Engineer: The target is Cupin, from Bacteroidota, with this sequence: MESYELNEPGFFPFLIRDGWQVAKLNYIAEQHINNIQKIEVHQQTDEVFVLLKGSAVLIIADLQNEKPLFKIKSMQPLSVYNIPKGTWHNIAMEEGSEVLIVEKSNTHLHDVDYFELAPKDITNLKGEFFKS
The starting antibody, heavy chain (HC) then light chain (LC), is: VH: QVQLTESGPGLVAPSQSLSITCTVSGFSLTSFAVHWVRQPPGKGLEWLVVISDSGSTSYNSALKSRLSISKDNSKSQVFLKMNSLQTDDTAMYYCARHNGGLYWGQGTTLTVSS VL: DIELTQSPATLSVTPGDSVSLSCRASQSVDKMLHWYQQKSHESPRLLIKYASTLASGIPSRFSGSGSGTDFTLSINSVETEDFGMYFCQQGYSEEFTFGGGTKLEIK

Predicted structure:
Amino acid sequence: MESYELNEPGFFPFLIRDGWQVAKLNYIAEQHINNIQKIEVHQQTDEVFVLLKGSAVLIIADLQNEKPLFKIKSMQPLSVYNIPKGTWHNIAMEEGSEVLIVEKSNTHLHDVDYFELAPKDITNLKGEFFKS
Amino acid sequence: QVQLTESGPGLVAPSQSLSITCTVSGFSLTSFAVHWVRQPPGKGLEWLVVISDSGSTSYNSALKSRLSISKDNSKSQVFLKMNSLQTDDTAMYYCARHNGGLYWGQGTTLTVSS
Amino acid sequence: DIELTQSPATLSVTPGDSVSLSCRASQSVDKMLHWYQQKSHESPRLLIKYASTLASGIPSRFSGSGSGTDFTLSINSVETEDFGMYFCQQGYSEEFTFGGGTKLEIK
């Protein structure tokens, strides 16, 4: 039996096996809504998110002609969220938040595409984020 | 604008070691993976190694014992080292930013000759 | 290792012709297949990613198709600046591999 205690900020794939991995994402300033600069996509893996502690919001984008249209989902504790392969996404986190992530192993080495957000895109994202 | 610029020693004797630096601008090494790829004169492309945004690495298995990669995020630099150079390591060496496909630097020539 | 076989090795054409370049993979790479152009004394330039998505700034006369093992790069009405080498690359496995290239040259 193995146990892991992972308290350092940022993304840490702590269990890597043939075909799958489990990672912990602890709050880091780059994941704050005010600091999000890009969205990402994986073509070969779904990405499962579980909120373990604090507050986080999943960001989904429909990217057409280099113009992202955002949808957001506030995460609930104990809920499991799956981002299907081919879906542009990110996660906005509040300080102290912790998230568990399950996906195919080593996708960050060979299966990732990023889209850097223009200032107008960031304004639109924050507009969606702060709606009631 | 995204730029990658390779710099290295140019000429190296057999059995010595190579050290090449990739200096990047227009993006952060904490946001994108960087690869090294080489091209011998008049030949095709051979992938060597990657370092991810988080610092994870993967190597061409045929060359793994002679390669190492590291980076300095604050200096926007990626470092390739290759030991035990032979004449068939003569090539153009490129670094490239991974974003779906590869976005290439201008390359630097390494010649391994006595 | 996933081998990529490009054909033909050389293609001689007149500007204005339309051409197709083939890349075949030894096993399925889904759509994880990218195309690069390399002109003489230049570094490779990304043309097509994910089999069919045109990279930013690439002229629309370039297009890509295929999935699995068979892929095609098409150039509609070749221009003089298009002559050079074309490489495919698979991104399906952790170890990237490239095809041997097709040389597009003036007839």
Every structure and binding outcome here comes from a model's calculation, not from an experiment.

Engineer: Counting residues sequentially along each chain, the first step makes four changes in the CDRs: HC Ser31→Leu / HC Ser54→Tyr / LC Lys31→Phe / LC Gly91→Asn. Would they help or hurt the interaction with the target?

Analyst: Help, by prediction, and the result becomes the parent. HC Ser31 touches only the target's Lys38; Leu31 also reaches Gln37 and Glu116 and keeps the backbone hydrogen bond to Lys38. HC Tyr54 now lies against Phe11, LC Phe31 meets Gln43, and LC Asn91 hydrogen-bonds with His110. Larger side chains probably fill space that was empty, but the four edits can't be ranked.

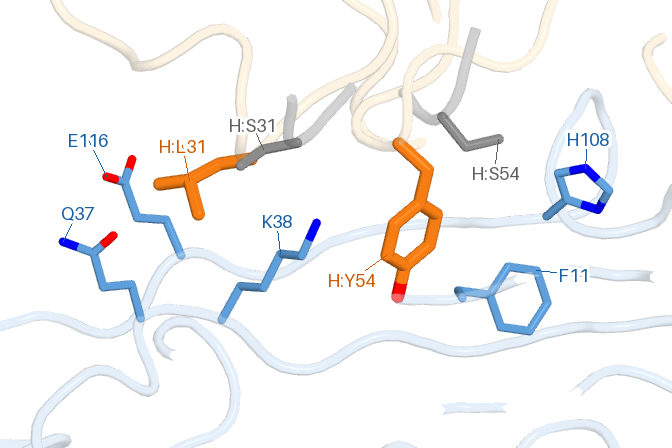
HC Ser31→Leu and Ser54→Tyr near target Phe11, Lys38 and Glu116; old side chains are gray, new ones orange and target residues blue. Here and below, any dashes link polar atoms that lie close in one sampled model; some don't hold up in repeat predictions, and the text doesn't count them.

Engineer: Next, HC Ala33→Leu in CDR-H1 / HC Asn99→Gly in CDR-H3. Harmful or helpful to the complex?

Analyst: Helpful, the model expects, so both edits carry forward. Ala33 only grazes the target's Tyr114, while Leu33 rests on Leu109, Val112 and Tyr114. That greasy surface plausibly favors the larger nonpolar side chain. Asn99 has only slight contacts, and Gly99 keeps a slight one with Asp113. Leu33 looks like the main contributor, though the pair isn't separated.

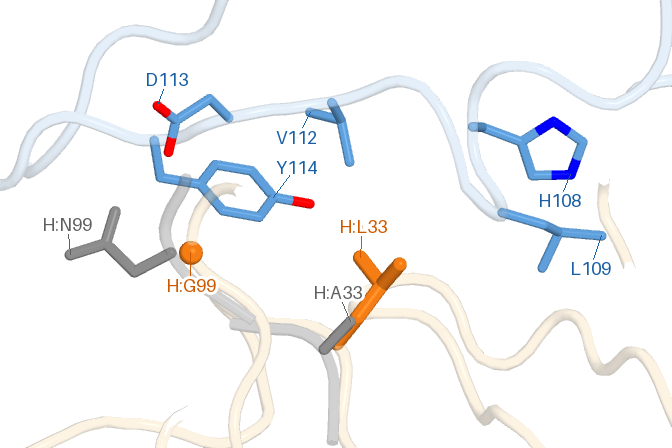
HC Ala33→Leu and Asn99→Gly beside target Leu109, Val112, Asp113 and Tyr114.

Engineer: From that parent, HC Val50→Tyr in CDR-H2 / LC Tyr92→Arg in CDR-L3. Is the interaction likely to be reinforced?

Analyst: No, likely undermined, and by a large predicted margin; the parent stays. Val50 sits against the target's Leu109. LC Tyr92 covers Gln44 and makes backbone hydrogen bonds to Gln44 and His110. With the edits, the model can't place either residue reliably, so there are no new contacts to explain the drop or divide the blame.

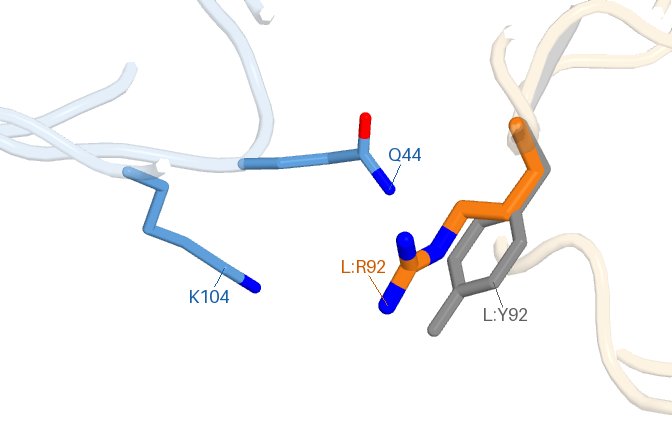
LC Tyr92→Arg, laid onto the earlier design's pose, near target Gln44 and Lys104.

Engineer: A single edit now, in CDR-H3: HC Gly100→Leu. Could it weaken the interaction?

Analyst: Unlikely; it is predicted to strengthen it, and it becomes the parent. Gly100 offers only a backbone hydrogen bond to the target's Asp113. Leu100 instead reaches Trp88, Tyr114 and Phe115, an aromatic group that likely welcomes a nonpolar side chain. The salt bridge from LC Lys49 to Asp113 disappears, yet the balance is favorable. With nothing else changed, this gain belongs to Leu100.

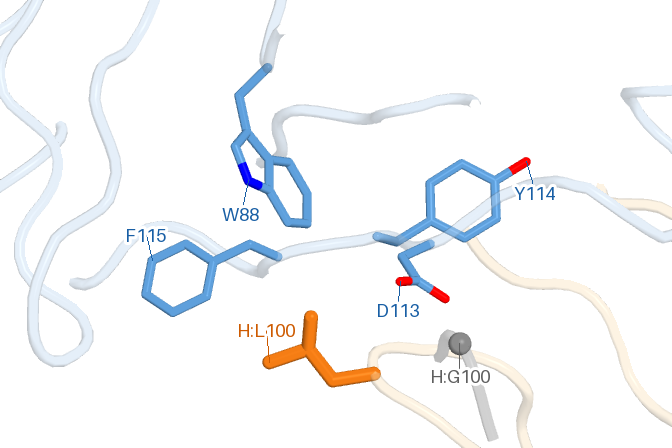
HC Gly100→Leu near target Trp88, Asp113, Tyr114 and Phe115, with the old binder laid onto the new pose.

Engineer: Four small swaps: HC Ser58→Thr / LC Tyr92→Phe / LC Ser93→Asn / LC Phe96→Tyr. Do they render the binder less effective?

Analyst: No; about equally effective, by prediction, so the parent stays. LC Phe92 keeps a backbone hydrogen bond to the target's Gln44 but loses the side-chain contact there. LC Tyr96 still covers His110 and adds a hydrogen bond to its backbone. HC Thr58 and LC Asn93 touch as lightly as before. Both aromatic positions stay aromatic, which may be why little changes.

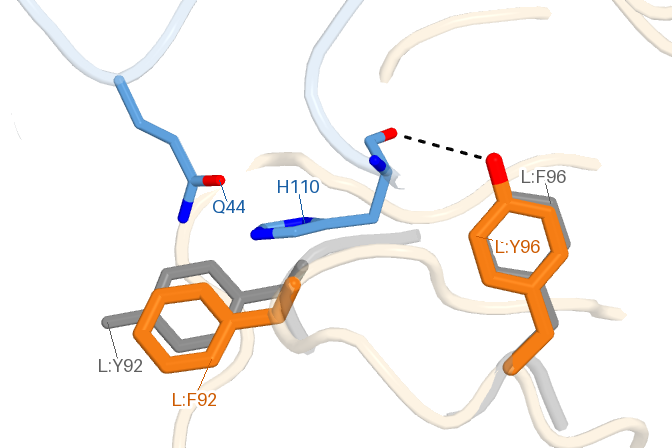
LC Tyr92→Phe and Phe96→Tyr beside target Gln44 and His110.

Engineer: What about HC Leu33→Ser / LC Tyr50→Arg, the latter in CDR-L2? Help or hurt?

Analyst: Hurt, according to the model, and the parent stays. Ser33 gives up Leu109 and Val112 on the target and only brushes Tyr114. LC Tyr50 lies on Gln43 and hydrogen-bonds to Asp113; Arg50 has only glancing contacts there. A small polar side chain probably suits the greasy patch under HC position 33 poorly, but the share due to Arg50 is unknown.

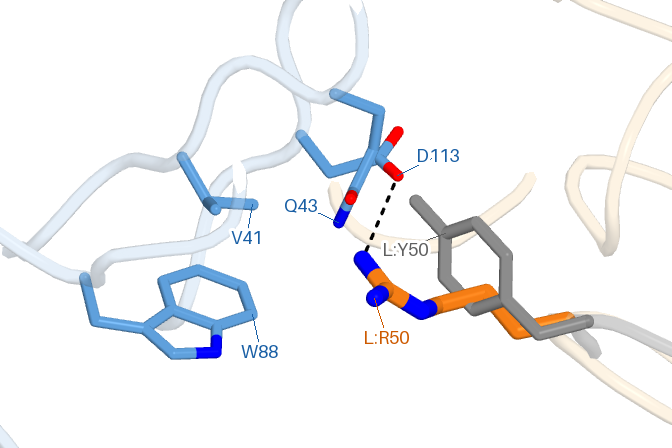
LC Tyr50→Arg near target Val41, Gln43, Trp88 and Asp113, with the old binder laid onto the new pose.

Engineer: Then HC Leu31→Trp / LC Ser93→Asp. Harmful or helpful?

Analyst: Neither; roughly neutral by prediction, so the parent is unchanged. Trp31 keeps Gln37 and the backbone hydrogen bond to the target's Lys38, trading side-chain contact with Lys38 for Glu116. LC Asp93 grazes His110 just as Ser93 does. One large nonpolar side chain replaces another at HC 31, which may explain the even result.

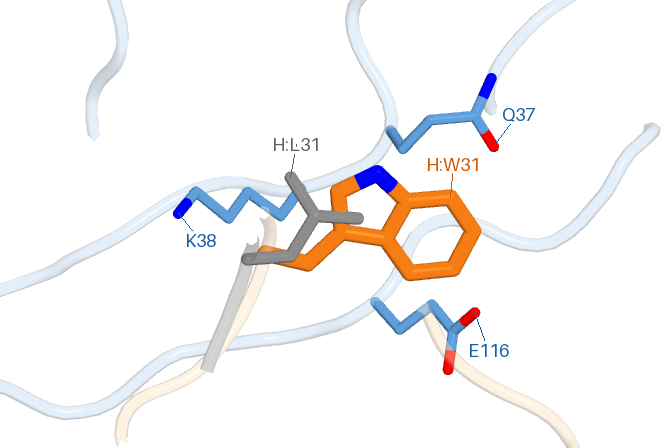
HC Leu31→Trp beside target Gln37, Lys38 and Glu116.

Engineer: HC Leu100→Gly / LC Met32→Trp, in CDR-H3 and CDR-L1. Is the interaction likely to be reinforced?

Analyst: No, likely undermined, with a large predicted loss; the parent stays. Gly100 abandons the target's Trp88, Tyr114 and Phe115. LC Met32 spans Gln43, Gln44 and Asp111, whereas Trp32 keeps only Gln44. LC Lys49 regains its salt bridge with Asp113, which isn't enough. Losing Leu100 probably matters, since adding it alone helped, but Trp32 may add to the damage.

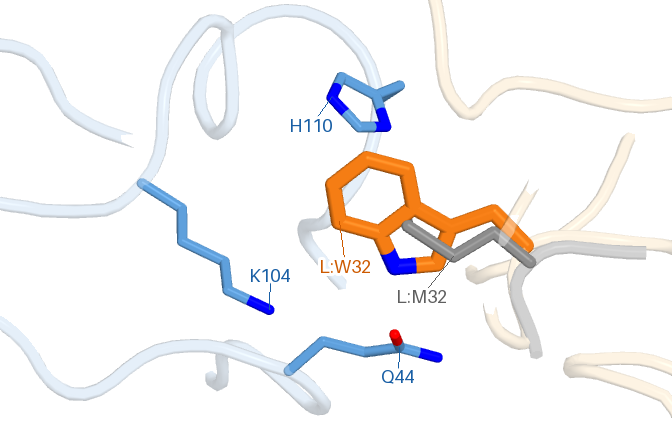
LC Met32→Trp near target Gln44, Lys104 and His110, with the old binder laid onto the new pose.

Engineer: Four together: HC Leu100→Ile / LC Tyr50→Trp / LC Ser56→Asp / LC Ser93→Thr. Could they weaken the interaction?

Analyst: Yes, the model expects them to weaken it greatly, so the parent stays. Ile100 keeps Trp88 but loses Tyr114 and Phe115. LC Trp50 holds its hydrogen bond to the target's Asp113 but leaves Gln43. LC Ser56 hydrogen-bonds to Glu66; Asp56 puts a second negative charge there, a likely penalty. LC Thr93 changes little. The step can't apportion the loss.

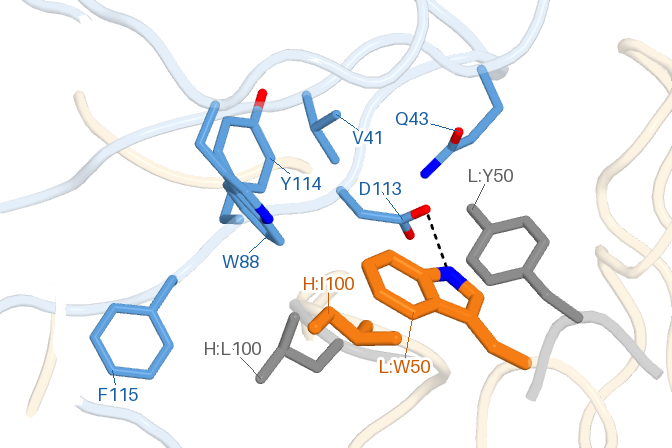
LC Tyr50→Trp and HC Leu100→Ile near target Gln43, Trp88, Asp113, Tyr114 and Phe115.

Engineer: Back in CDR-H1, HC Leu31→Glu / HC Leu33→Trp. Do these make the binder less effective?

Analyst: Yes, far less effective by prediction, and the parent stays. Leu31 touches the target's Gln37 and Lys38, and Leu33 covers Leu109, Val112 and Tyr114. The model gives no dependable placement for either replacement, so the contacts don't show which edit does the harm, or how.

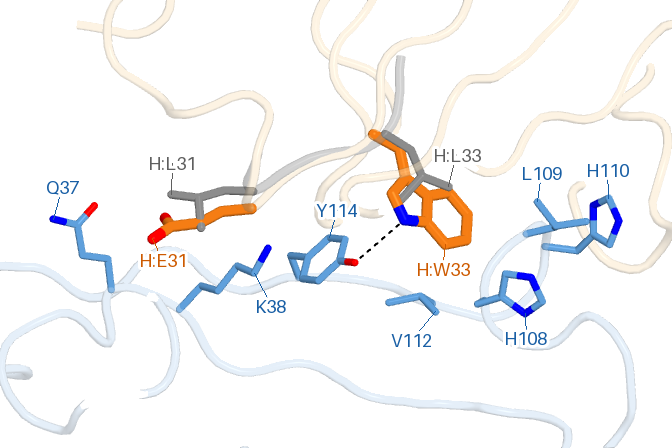
HC Leu33→Trp and Leu31→Glu near target Gln37, Lys38, Leu109, Val112 and Tyr114.

Engineer: Next, HC Asp53→Glu in CDR-H2 / HC His98→Gly in CDR-H3. Help or hurt?

Analyst: Help, by prediction; this pair becomes the parent. Glu53 keeps Asp53's salt bridge with the target's Lys38 and adds a hydrogen bond to Tyr114, perhaps because its side chain is longer. It also sits near Glu40, an unfavorable like charge. His98 loses a hydrogen bond to the backbone of Val112, and Gly98 only skims Tyr114. Which edit drives the gain remains open.

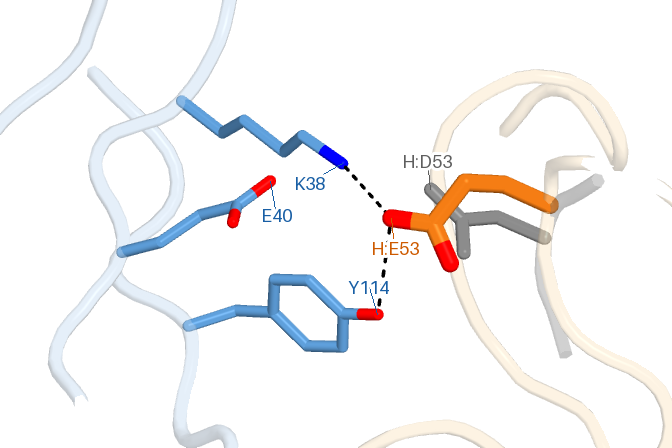
HC Asp53→Glu beside target Lys38, Glu40 and Tyr114.

Engineer: From the new parent, HC Leu33→Phe / LC Tyr50→Leu. Harmful or helpful?

Analyst: Harmful, with a large predicted drop, so the parent stays. Phe33 keeps Tyr114 but loses the target's Leu109 and Val112. LC Leu50 loses Asp113 and only grazes Gln43. Phe is nonpolar too, so greasiness alone doesn't seem to be enough at HC 33; size or shape may matter. The two edits remain entangled.

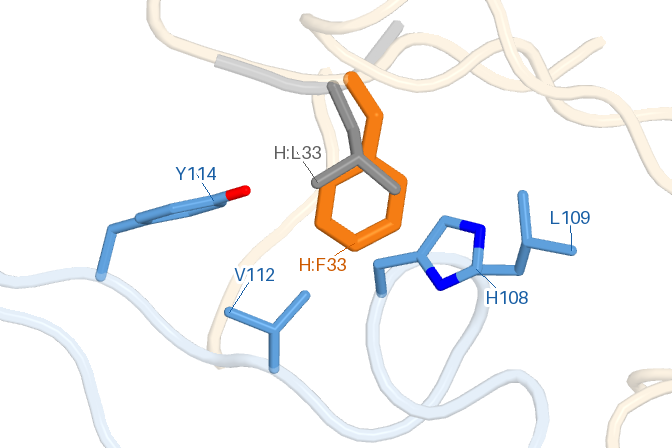
HC Leu33→Phe near target His108, Leu109, Val112 and Tyr114.

Engineer: And HC Leu33→Tyr / LC Ser56→Ala? Is the interaction likely to be reinforced?

Analyst: No, likely undermined, again by a large predicted margin; the parent stays. Tyr33 gains hydrogen bonds to the backbone of the target's His108 and Leu109 and still touches Leu109 and Val112, but loses Tyr114. LC Ala56 can't make Ser56's side-chain hydrogen bond to Glu66. That loss may contribute, yet the contacts don't fully explain so large a fall.

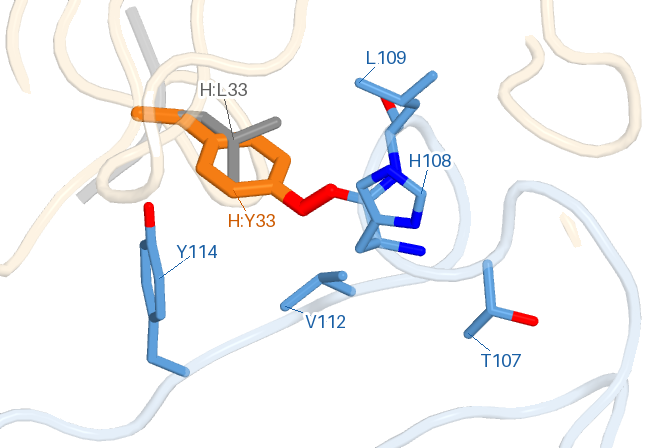
HC Leu33→Tyr near target His108, Leu109, Val112 and Tyr114.

Engineer: HC Glu53→Tyr / LC Asn91→Leu: could these weaken the interaction?

Analyst: Yes, greatly, by prediction, and the parent stays. Tyr53 hydrogen-bonds to the target's Glu40 and lies on Tyr114, but the salt bridge with Lys38 is gone. LC Leu91 loses both hydrogen bonds with His110, keeping only light contact. Losing a charge pair and polar bonds likely costs more than the new contacts return, though the shares are unknown.

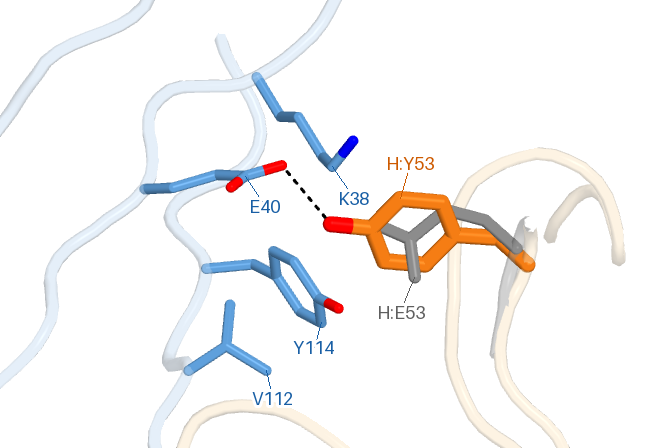
HC Glu53→Tyr near target Lys38, Glu40, Val112 and Tyr114.

Engineer: Which design finishes on top?

Analyst: The one from the HC Asp53→Glu / HC His98→Gly step, predicted to be far better than the start. Its sequence is: VH: QVQLTESGPGLVAPSQSLSITCTVSGFSLTLFLVHWVRQPPGKGLEWLVVISEYGSTSYNSALKSRLSISKDNSKSQVFLKMNSLQTDDTAMYYCARGGLGLYWGQGTTLTVSS VL: DIELTQSPATLSVTPGDSVSLSCRASQSVDFMLHWYQQKSHESPRLLIKYASTLASGIPSRFSGSGSGTDFTLSINSVETEDFGMYFCQQNYSEEFTFGGGTKLEIK

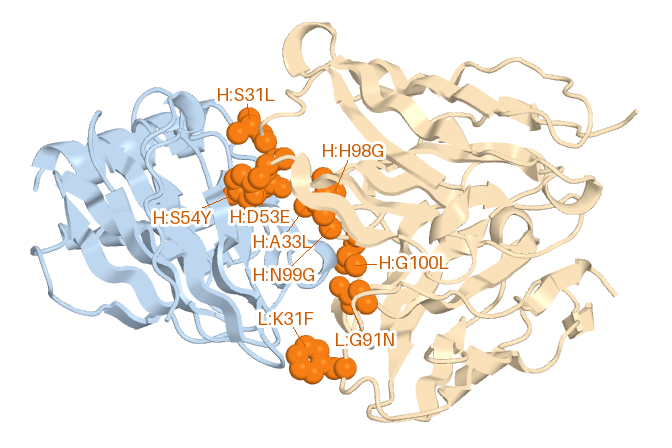
The whole final complex, with the target pale blue, the binder pale orange and side chains that differ from the start shown as orange spheres.

Engineer: So what does this target want from a binder?

Analyst: The predictions favor a nonpolar heavy-chain center. Leu at HC 100 has the clearest support, because it improves the design alone. Leu at HC 33 suits Leu109, Val112 and Tyr114 on the target; Ser, Phe, Tyr and Trp all appear in losing steps, though always with another edit. HC 31 accepts Leu or Trp, while Glu is doubtful.

Around that center, charge and polarity need matching. An acid at HC 53 pairs with Lys38, and Glu is in the best design. LC Lys49 can pair with Asp113. LC Asn91 bonds with His110, and LC Ser56 with Glu66, where an added acid looks risky.

On the light chain, keep Tyr at 50, since Arg, Trp and Leu all sit in losing steps. Keep 92 and 96 aromatic; Phe and Tyr seem interchangeable there. LC 93 looks tolerant. Above all, avoid stripping side chains from the nonpolar center, and don't assume that a bigger one, or an extra hydrogen bond, will improve the predicted binding.